# Designing a minibinder for a Halomonas LysR-family regulator

The target is a LysR-family transcriptional regulator from an unclassified Halomonas.

Target sequence: MTNIPTDLLRTFVTIKDLGGFTSAGELLGRSQPAISLQVKKLEEILNTKIFLRGSSLELTEDGEYLYESARNMLEINDQIIAKVKGDNVSGKVRLGIPNDFELAFLPKALRKLSRVYPNIIVEVD

Starting binder: DEKVILIKVNRPEGDADIPIIPEGAKDKLRLLGIVRREILSVLREFGYEVEASLISREELERRLAQ

Predicted starting complex, target first:
Amino acid sequence: MTNIPTDLLRTFVTIKDLGGFTSAGELLGRSQPAISLQVKKLEEILNTKIFLRGSSLELTEDGEYLYESARNMLEINDQIIAKVKGDNVSGKVRLGIPNDFELAFLPKALRKLSRVYPNIIVEVD
Amino acid sequence: DEKVILIKVNRPEGDADIPIIPEGAKDKLRLLGIVRREILSVLREFGYEVEASLISREELERRLAQ
């Protein structure tokens, strides 16, 4: 029976979202070598490559599937922590949206945030 | 220097920039990571092509001044 540590999944997703190992390390509070080791460990567990050869950030077919699935797993993980432990992140962010940008996405984004992270305040400009 | 997240949304009528700026939190990087993830996820569901960057507040100001 194979288990995937969720911290490895979070590292992978963060690398893809920020477009870099260094930026992911900065956000997660880990050195770039530690980030690289986590990716290597994830690939060893799954016995596959998740990034394309010769590219630092383009995903393999397995990598694309993992990226989508890992985001869902992490969302469930964070919901459990928020509900059960109650030690949730709190704070205020300002979200800058250009005047000519369609706002249809925003109600859904705010609902998702408020359901899992009720102590995050989002101020929209 | 304080870090922010800049989301770039690629559109036919021109790219749009959506900054996420922390204004109060004990762990600003964790806050940014969470909000970034949820915003990116929903934008992708709406069919947008999106990128994100972790940049300094100063770099954000330079990009927005252009």
């Amino acid at each position: 029976m194979t288990n995937i540590p969720t911290d490895l999944l979070r590292t992978f997703v963060t690398i893809k979202d920020l477009g870099g190992f260094t930026s992911a390390g900065e956000l997660l509070g880990r050195s770039q070598p530690a980030i690289s080791l986590q990716v290597k460990k994830l690939e060893e567990i799954l016995n596959t490559k998740i990034f394309l050869r010769g590219s630092s950030l383009e995903l393999t077919e397995d990598g694309e599937y993992l990226y989508e699935s890992a985001r869902n797993m992490l969302e469930i993980n964070d919901q459990i922590i928020a509900k059960v432990k109650g030690d949730n992140v709190s704070g205020k962010v300002r979200l800058g949206i250009p005047n000519d940008f369609e706002l249809a996405f925003l109600p859904k984004a705010l609902r998702k945030l408020s359901r899992v992270y009720p102590n995050i305040i989002v101020e929209v400009d | 220097d304080e870090k922010v997240i800049l989301i770039k949304v690629n559109r036919p009528e021109g790219d749009a920039d959506i900054p996420i700026i922390p204004e109060g939190a004990k762990d600003k990087l964790r806050l940014l990571g969470i909000v970034r993830r949820e915003i990116l996820s929903v934008l992708r569901e709406f069919g947008y092509e999106v990128e994100a960057s972790l940049i300094s507040r100063e770099e954000l100001e330079r990009r927005l001044a252009q």

All structures and binding changes here are computed predictions, and none has been checked by measurement.

## 1. R11N

In a binder loop, R11 forms a salt bridge with target D100 and rests against F101. Is R11N a predicted improvement over the starting design, our initial reference?

Result: No, it is on par. N11 loses the bridge and only grazes F101, so these contacts appear dispensable. The reference stays.

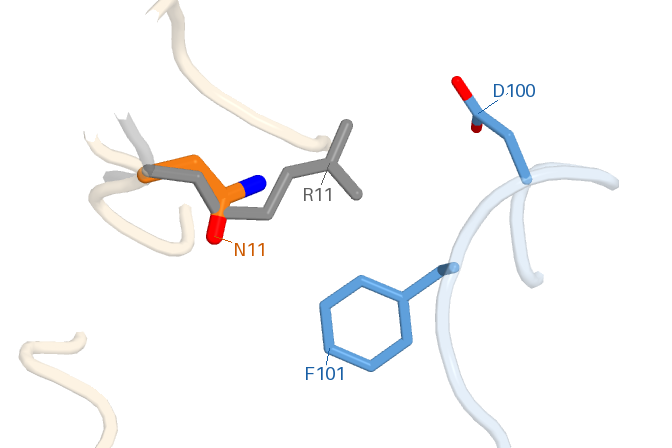
R11N near target D100 and F101, with the old side chain gray, the new one orange and target residues blue. Dashes in these pictures mark polar contacts in a single prediction; a bond that most other predictions lack is treated as absent in the text.

## 2. I34E

I34, in the binder's first helix, lies against target V89 and Y117. Is the interaction likely to be reinforced by I34E?

Result: No, it is likely undermined. E34 hydrogen-bonds to Y117 but leaves V89 and sits near target D78. Lost hydrophobic contact and repulsion between the acids probably outweigh the new bond.

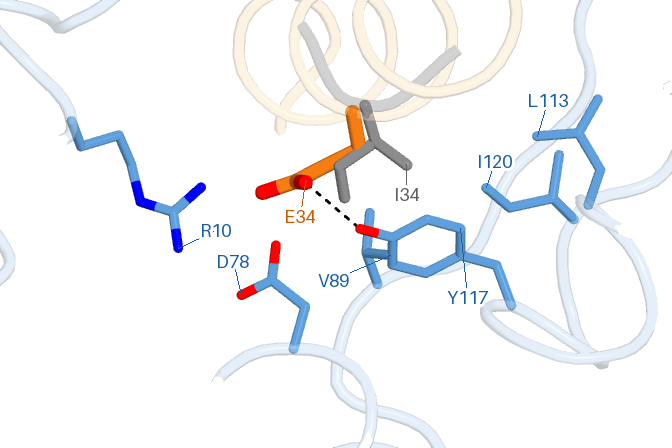
I34E with target D78, V89, Y117 and their neighbors.

## 3. V9L/R44S

The binder's first strand places V9 against target F101. Its helical R44 bridges to target D17 and hydrogen-bonds to Y67, despite the like charge of nearby R71. Does V9L/R44S reduce predicted binding?

Result: Yes, it reduces it. Serine makes neither bond. L9 still meets F101, but binder I18 and L43 no longer do, so either substitution could be responsible.

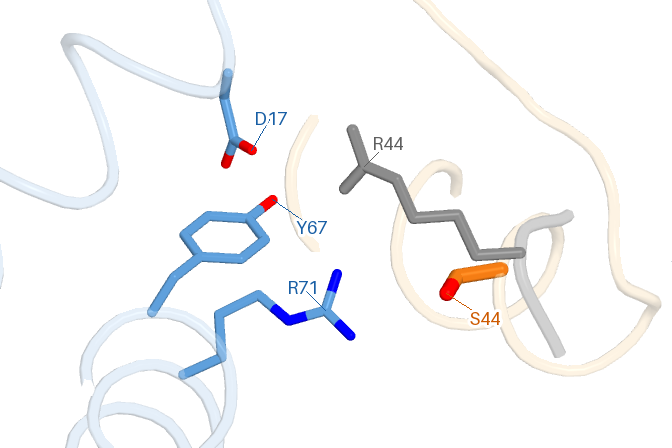
R44S with target D17, Y67 and R71.

## 4. I39M/L54Y

Binder I39, in the first helix, brushes target L95, F105 and A109, while L54, in the third strand, leans on target E26 and L27. Is I39M/L54Y a predicted improvement?

Result: No, it is a step backward. M39 settles against L95 and F105, but Y54 lies against target D17 instead, and binder K3 loses its bridge to E26. The bulky ring may fit poorly, though neither substitution is tested alone.

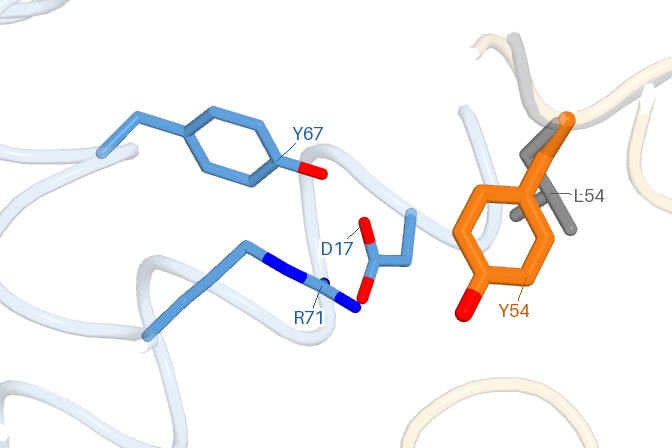
L54Y with target D17, Y67 and R71, the old binder overlaid on the new pose.

## 5. E38T

E38, in the binder's first helix, pairs with target K112 and touches L113, but also lies near the acidic E75. Is the interaction likely to be reinforced by E38T?

Result: Yes, it is likely reinforced, and this mutant becomes the reference. T38 nestles against K112 and L113, and binder S41 hydrogen-bonds to K112. A small neutral residue plausibly gains more by relieving repulsion than it loses with the salt bridge.

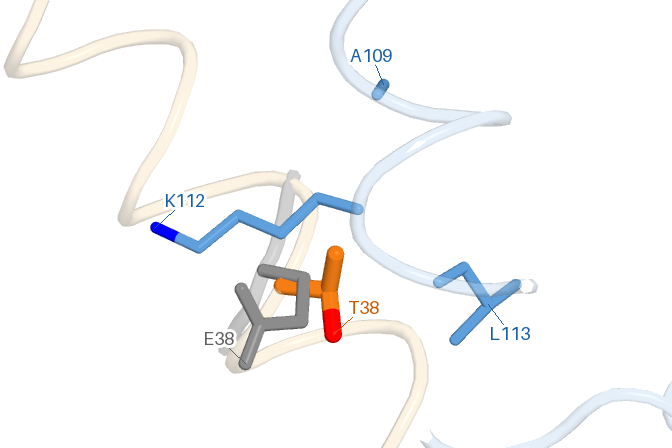
E38T with target A109, K112 and L113.

## 6. K3R/S41D

K3, in the binder's first strand, bridges to target E26, and the helical S41 bonds to target K112. Does K3R/S41D reduce predicted binding?

Result: No, binding holds. R3 keeps the bridge, while D41 trades K112 for a salt bridge with target R71. The exchange seems even, and the reference is unchanged.

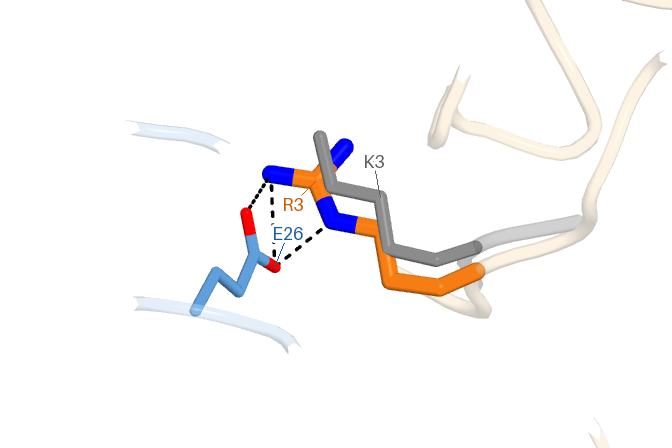
K3R beside target E26.

## 7. L54E

Binder L54 rests against target E26 and L27. Is L54E a predicted improvement over the reference?

Result: No, it is a step backward. E54 gives up that packing and puts a negative charge beside E26, whose bridge to binder K3 disappears. Together with mutant 4, this suggests that leucine suits the spot in both shape and neutrality.

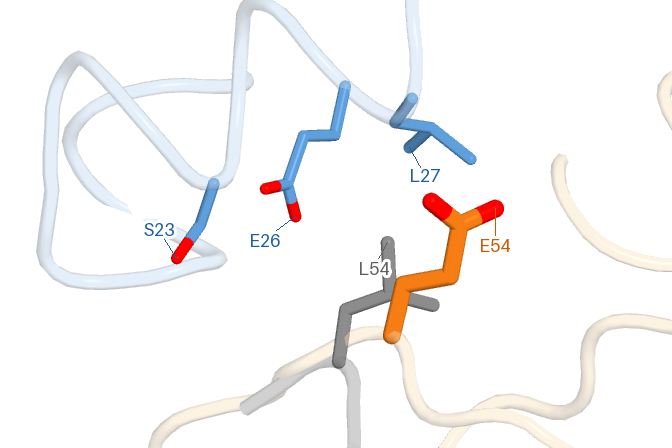
L54E with target S23, E26 and L27.

## 8. I18K/I20M

On the binder's second strand, I18 contacts target L95, I97 and F101, and I20 contacts target V93. Is the interaction likely to be reinforced by I18K/I20M?

Result: No, it is likely undermined severely. The mutant cannot be placed reliably on the target, so its contacts are unknown. A charged lysine among hydrophobic residues is the natural suspect, but M20 may contribute.

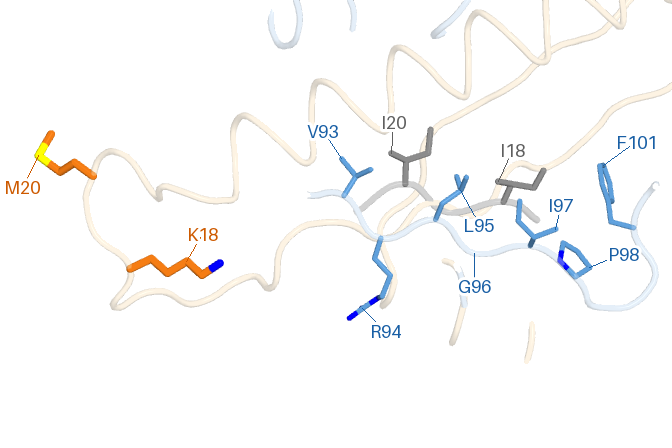
I18K/I20M overlaid on the reference pose, with target V93, L95, I97, F101 and their neighbors.

## 9. R36M/E51Q

R36, in the binder's first helix, bridges to target D17, while E51, in its third strand, has no lasting partner. Does R36M/E51Q reduce predicted binding?

Result: No, it increases it, and both substitutions join E38T in the reference. M36 lies against target L18, as binder L54 now does, and Q51 hydrogen-bonds to the backbone of target D17. Added hydrophobic contact and the new bond may both help, but their shares cannot be separated.

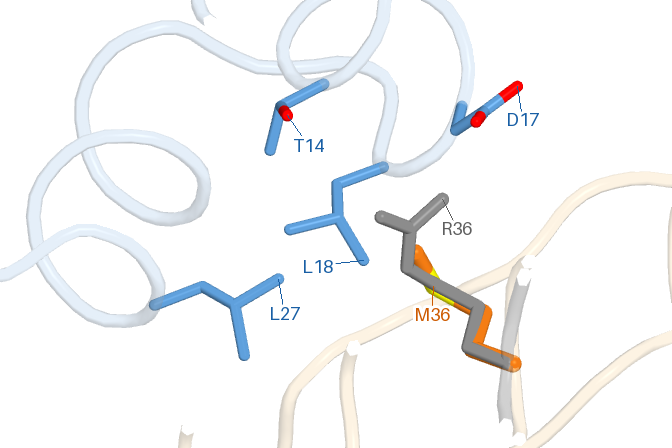
R36M with target T14, D17, L18 and L27.

## 10. P22K/R37K

P22, in the binder's second strand, skims target K92 and V93, and the helical R37 sits near target R10, a like charge. Is P22K/R37K a predicted improvement?

Result: No, it is a step backward, even though K37 bridges to target D78. K22 adds no contact, binder G24 loses its backbone bond to K92, and I20 slips off V93. Disturbed strand pairing is a possible cause, although neither substitution is isolated.

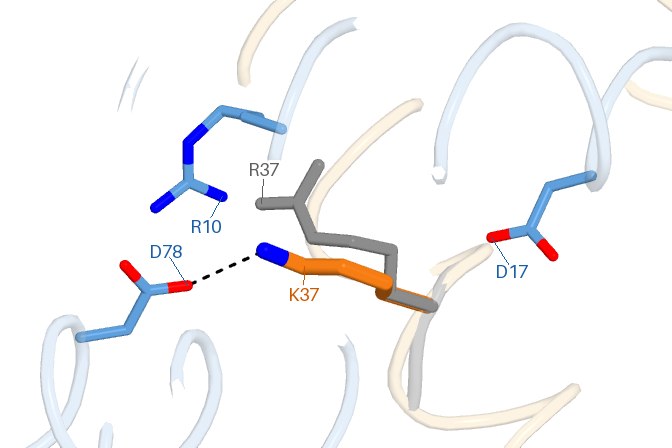
R37K with target R10, D17 and D78.

## 11. I20L/Y48F

Binder I20 touches target V93, and Y48, in a binder loop, touches target F101. Is the interaction likely to be reinforced by I20L/Y48F?

Result: No, it is likely left as is. L20 shifts to target L95 and F48 stays on F101, so similar hydrophobic residues seem to serve. The G24 backbone bond is lost here too, so that loss alone probably does not explain mutant 10.

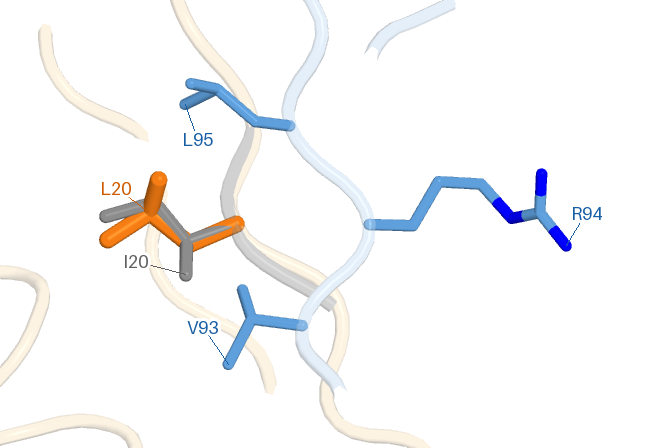
I20L with target V93, R94 and L95.

## 12. I18K/S41Y

Binder I18 now contacts target L95, I97, F101 and F105, while S41 bonds to target K112. Does I18K/S41Y reduce predicted binding?

Result: Yes, it reduces it sharply, leaving no dependable model of the complex. I18K is shared with mutant 8, which strengthens the inference that this hydrophobic patch rejects a charge, although the lysine is never tested alone.

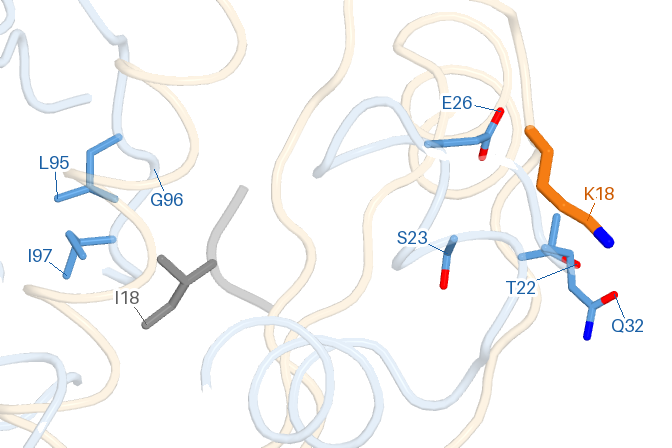
I18K overlaid on the reference pose, with target L95, G96, I97 and other nearby residues.

## 13. R57E

R57, in the binder's second helix, lies near the similarly charged target R94. Is R57E a predicted improvement?

Result: No, it is on par. E57 finds no stable partner, suggesting that this position is too peripheral for its charge to matter much. The reference keeps R57.

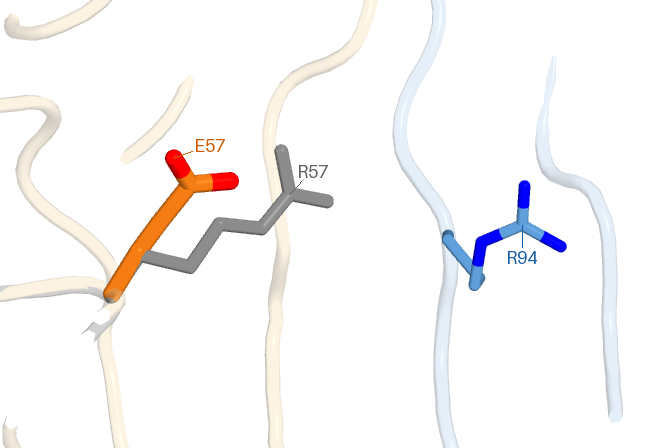
R57E near target R94.

## 14. R44K

Binder R44 bonds to target D17 and Y67 and lies against R71. Is the interaction likely to be reinforced by R44K?

Result: No, it is likely left as is. K44 keeps both the salt bridge and the hydrogen bond, which serine lost in mutant 3. A long, positive side chain appears sufficient.

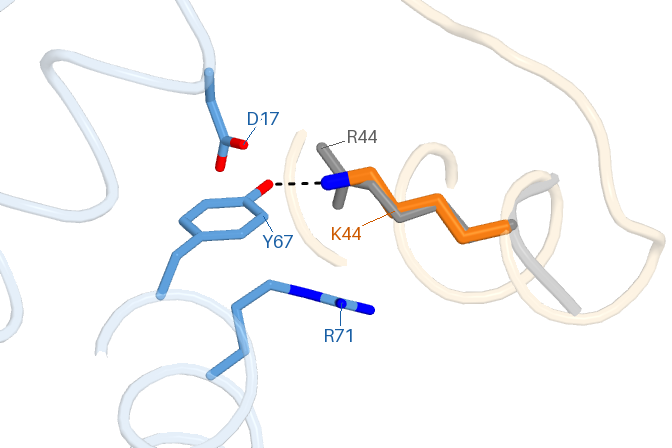
R44K with target D17, Y67 and R71.

## 15. V42I

V42, in the binder's first helix, fits against target F105, K108 and A109. Does V42I reduce predicted binding?

Result: No, binding holds. I42 keeps those contacts and reaches target K112, while binder E45 loses its bridge to that lysine. The extra carbon seems to fit without a net benefit, and V42 stays.

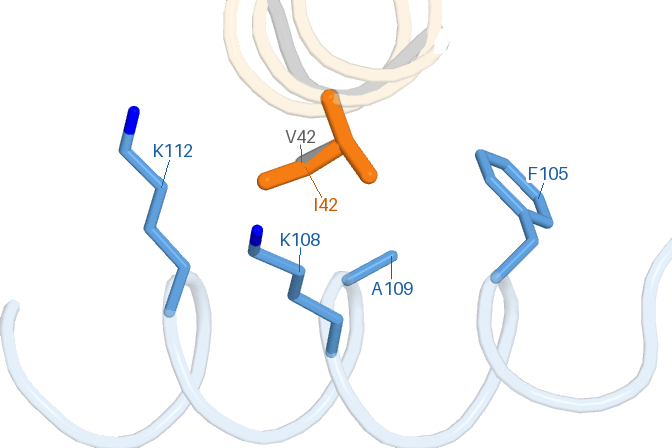
V42I with target F105, K108, A109 and K112.

## 16. I5M/F46M

I5, in the binder's first strand, just reaches target L18, and the helical F46 covers target E102, A104, F105 and K108. Is I5M/F46M a predicted improvement?

Result: No, it is on par. M5 sits more firmly against L18, while M46 retains only A104 and F105. The changes may offset each other, or both may be minor.

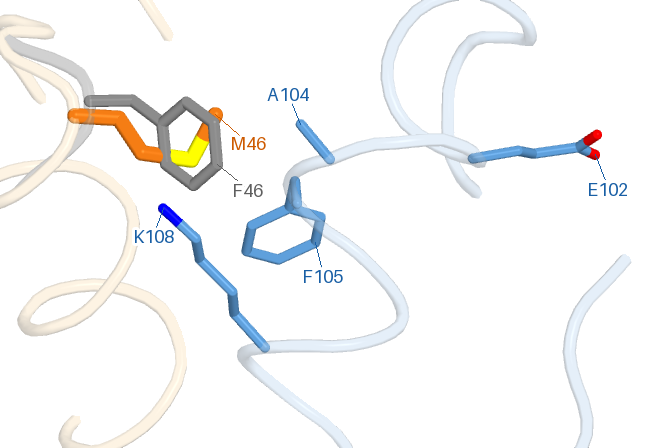
F46M with target E102, A104, F105 and K108.

## 17. P19W/A52I

Binder P19, in the second strand, touches target G96 and bonds to it backbone to backbone. A52, in the third, makes a similar bond with target D17. Is the interaction likely to be reinforced by P19W/A52I?

Result: No, it is likely left as is. W19 keeps its backbone bond and spreads over target R94, L95 and D125, while I52 lies against target D17 and L18. Losses elsewhere, including the binder's R11 bridge, may cancel the added contact.

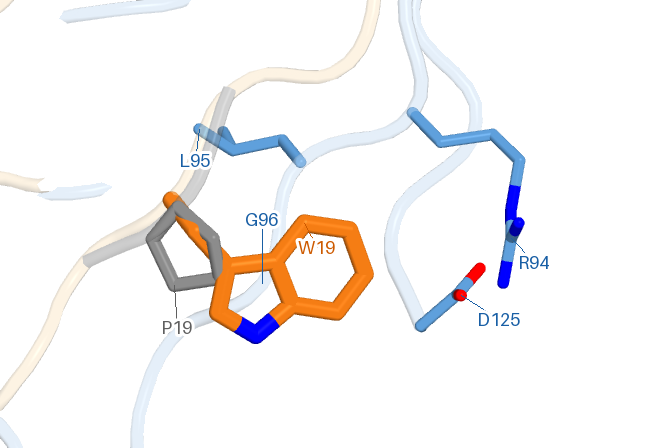
P19W with target R94, L95, G96 and D125.

## 18. L40M

L40, in the binder's first helix, rests against target D17. Does L40M reduce predicted binding?

Result: No, binding holds. M40 makes the same contact, and binder Q51 gains a bond to the backbone of target K16. These similarly sized nonpolar residues look interchangeable, and L40 stays.

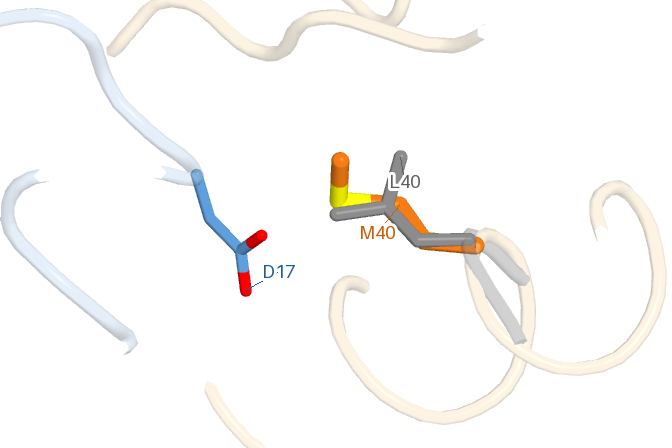
L40M beside target D17.

## 19. D17E

The binder's own D17, in its second strand, lightly touches target G96 and P98. Is D17E a predicted improvement?

Result: No, it is on par. E17 is just as loosely engaged, so lengthening the acid apparently brings no useful partner within reach.

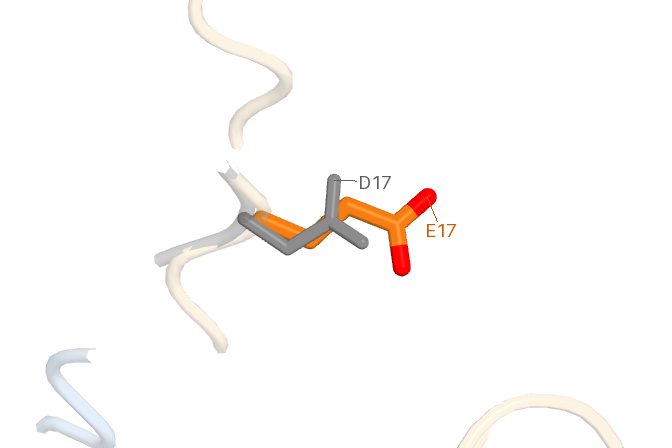
The binder's D17E substitution, with no target residue close enough to be drawn.

## What the predictions favor

The best design is mutant 9, carrying R36M/E38T/E51Q, and it is predicted to bind far better than the starting design.

Final binder: DEKVILIKVNRPEGDADIPIIPEGAKDKLRLLGIVMRTILSVLREFGYEVQASLISREELERRLAQ

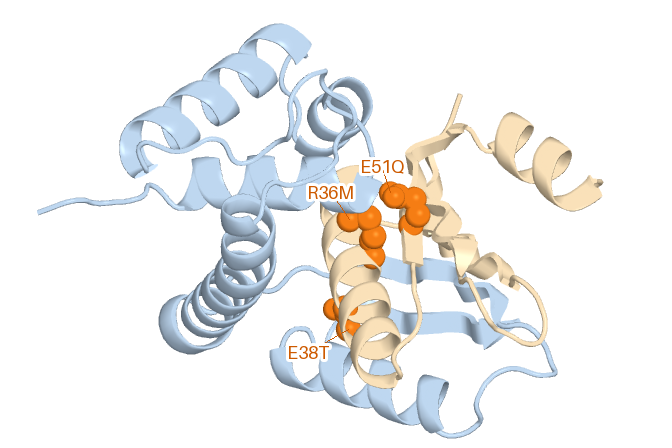
The final complex, with the target pale blue, the binder pale orange and the substituted side chains as orange spheres.

The modelled interface rests on the binder's second strand, which pairs with target K92, R94 and G96, and on its first helix. The predictions favor hydrophobic residues at binder position 18, facing target L95, I97, F101 and F105; at 34, facing V89 and Y117; and at 54, facing L18, E26 and L27. Binder positions 20, 40, 42 and 46 appear to accept other nonpolar residues.

They also favor a small neutral threonine at binder position 38, and methionine at 36 together with glutamine at 51, beside target D17 and L18. Either arginine or lysine at binder position 44 maintains the bonds to target D17 and Y67.

Above all, they argue against lysine at binder position 18, and also against acids at 34 and 54, where the target has negative charges nearby. Extra salt bridges and bulk do not reliably help, and both predicted gains come from mutants that give up a salt bridge while gaining nonpolar contact.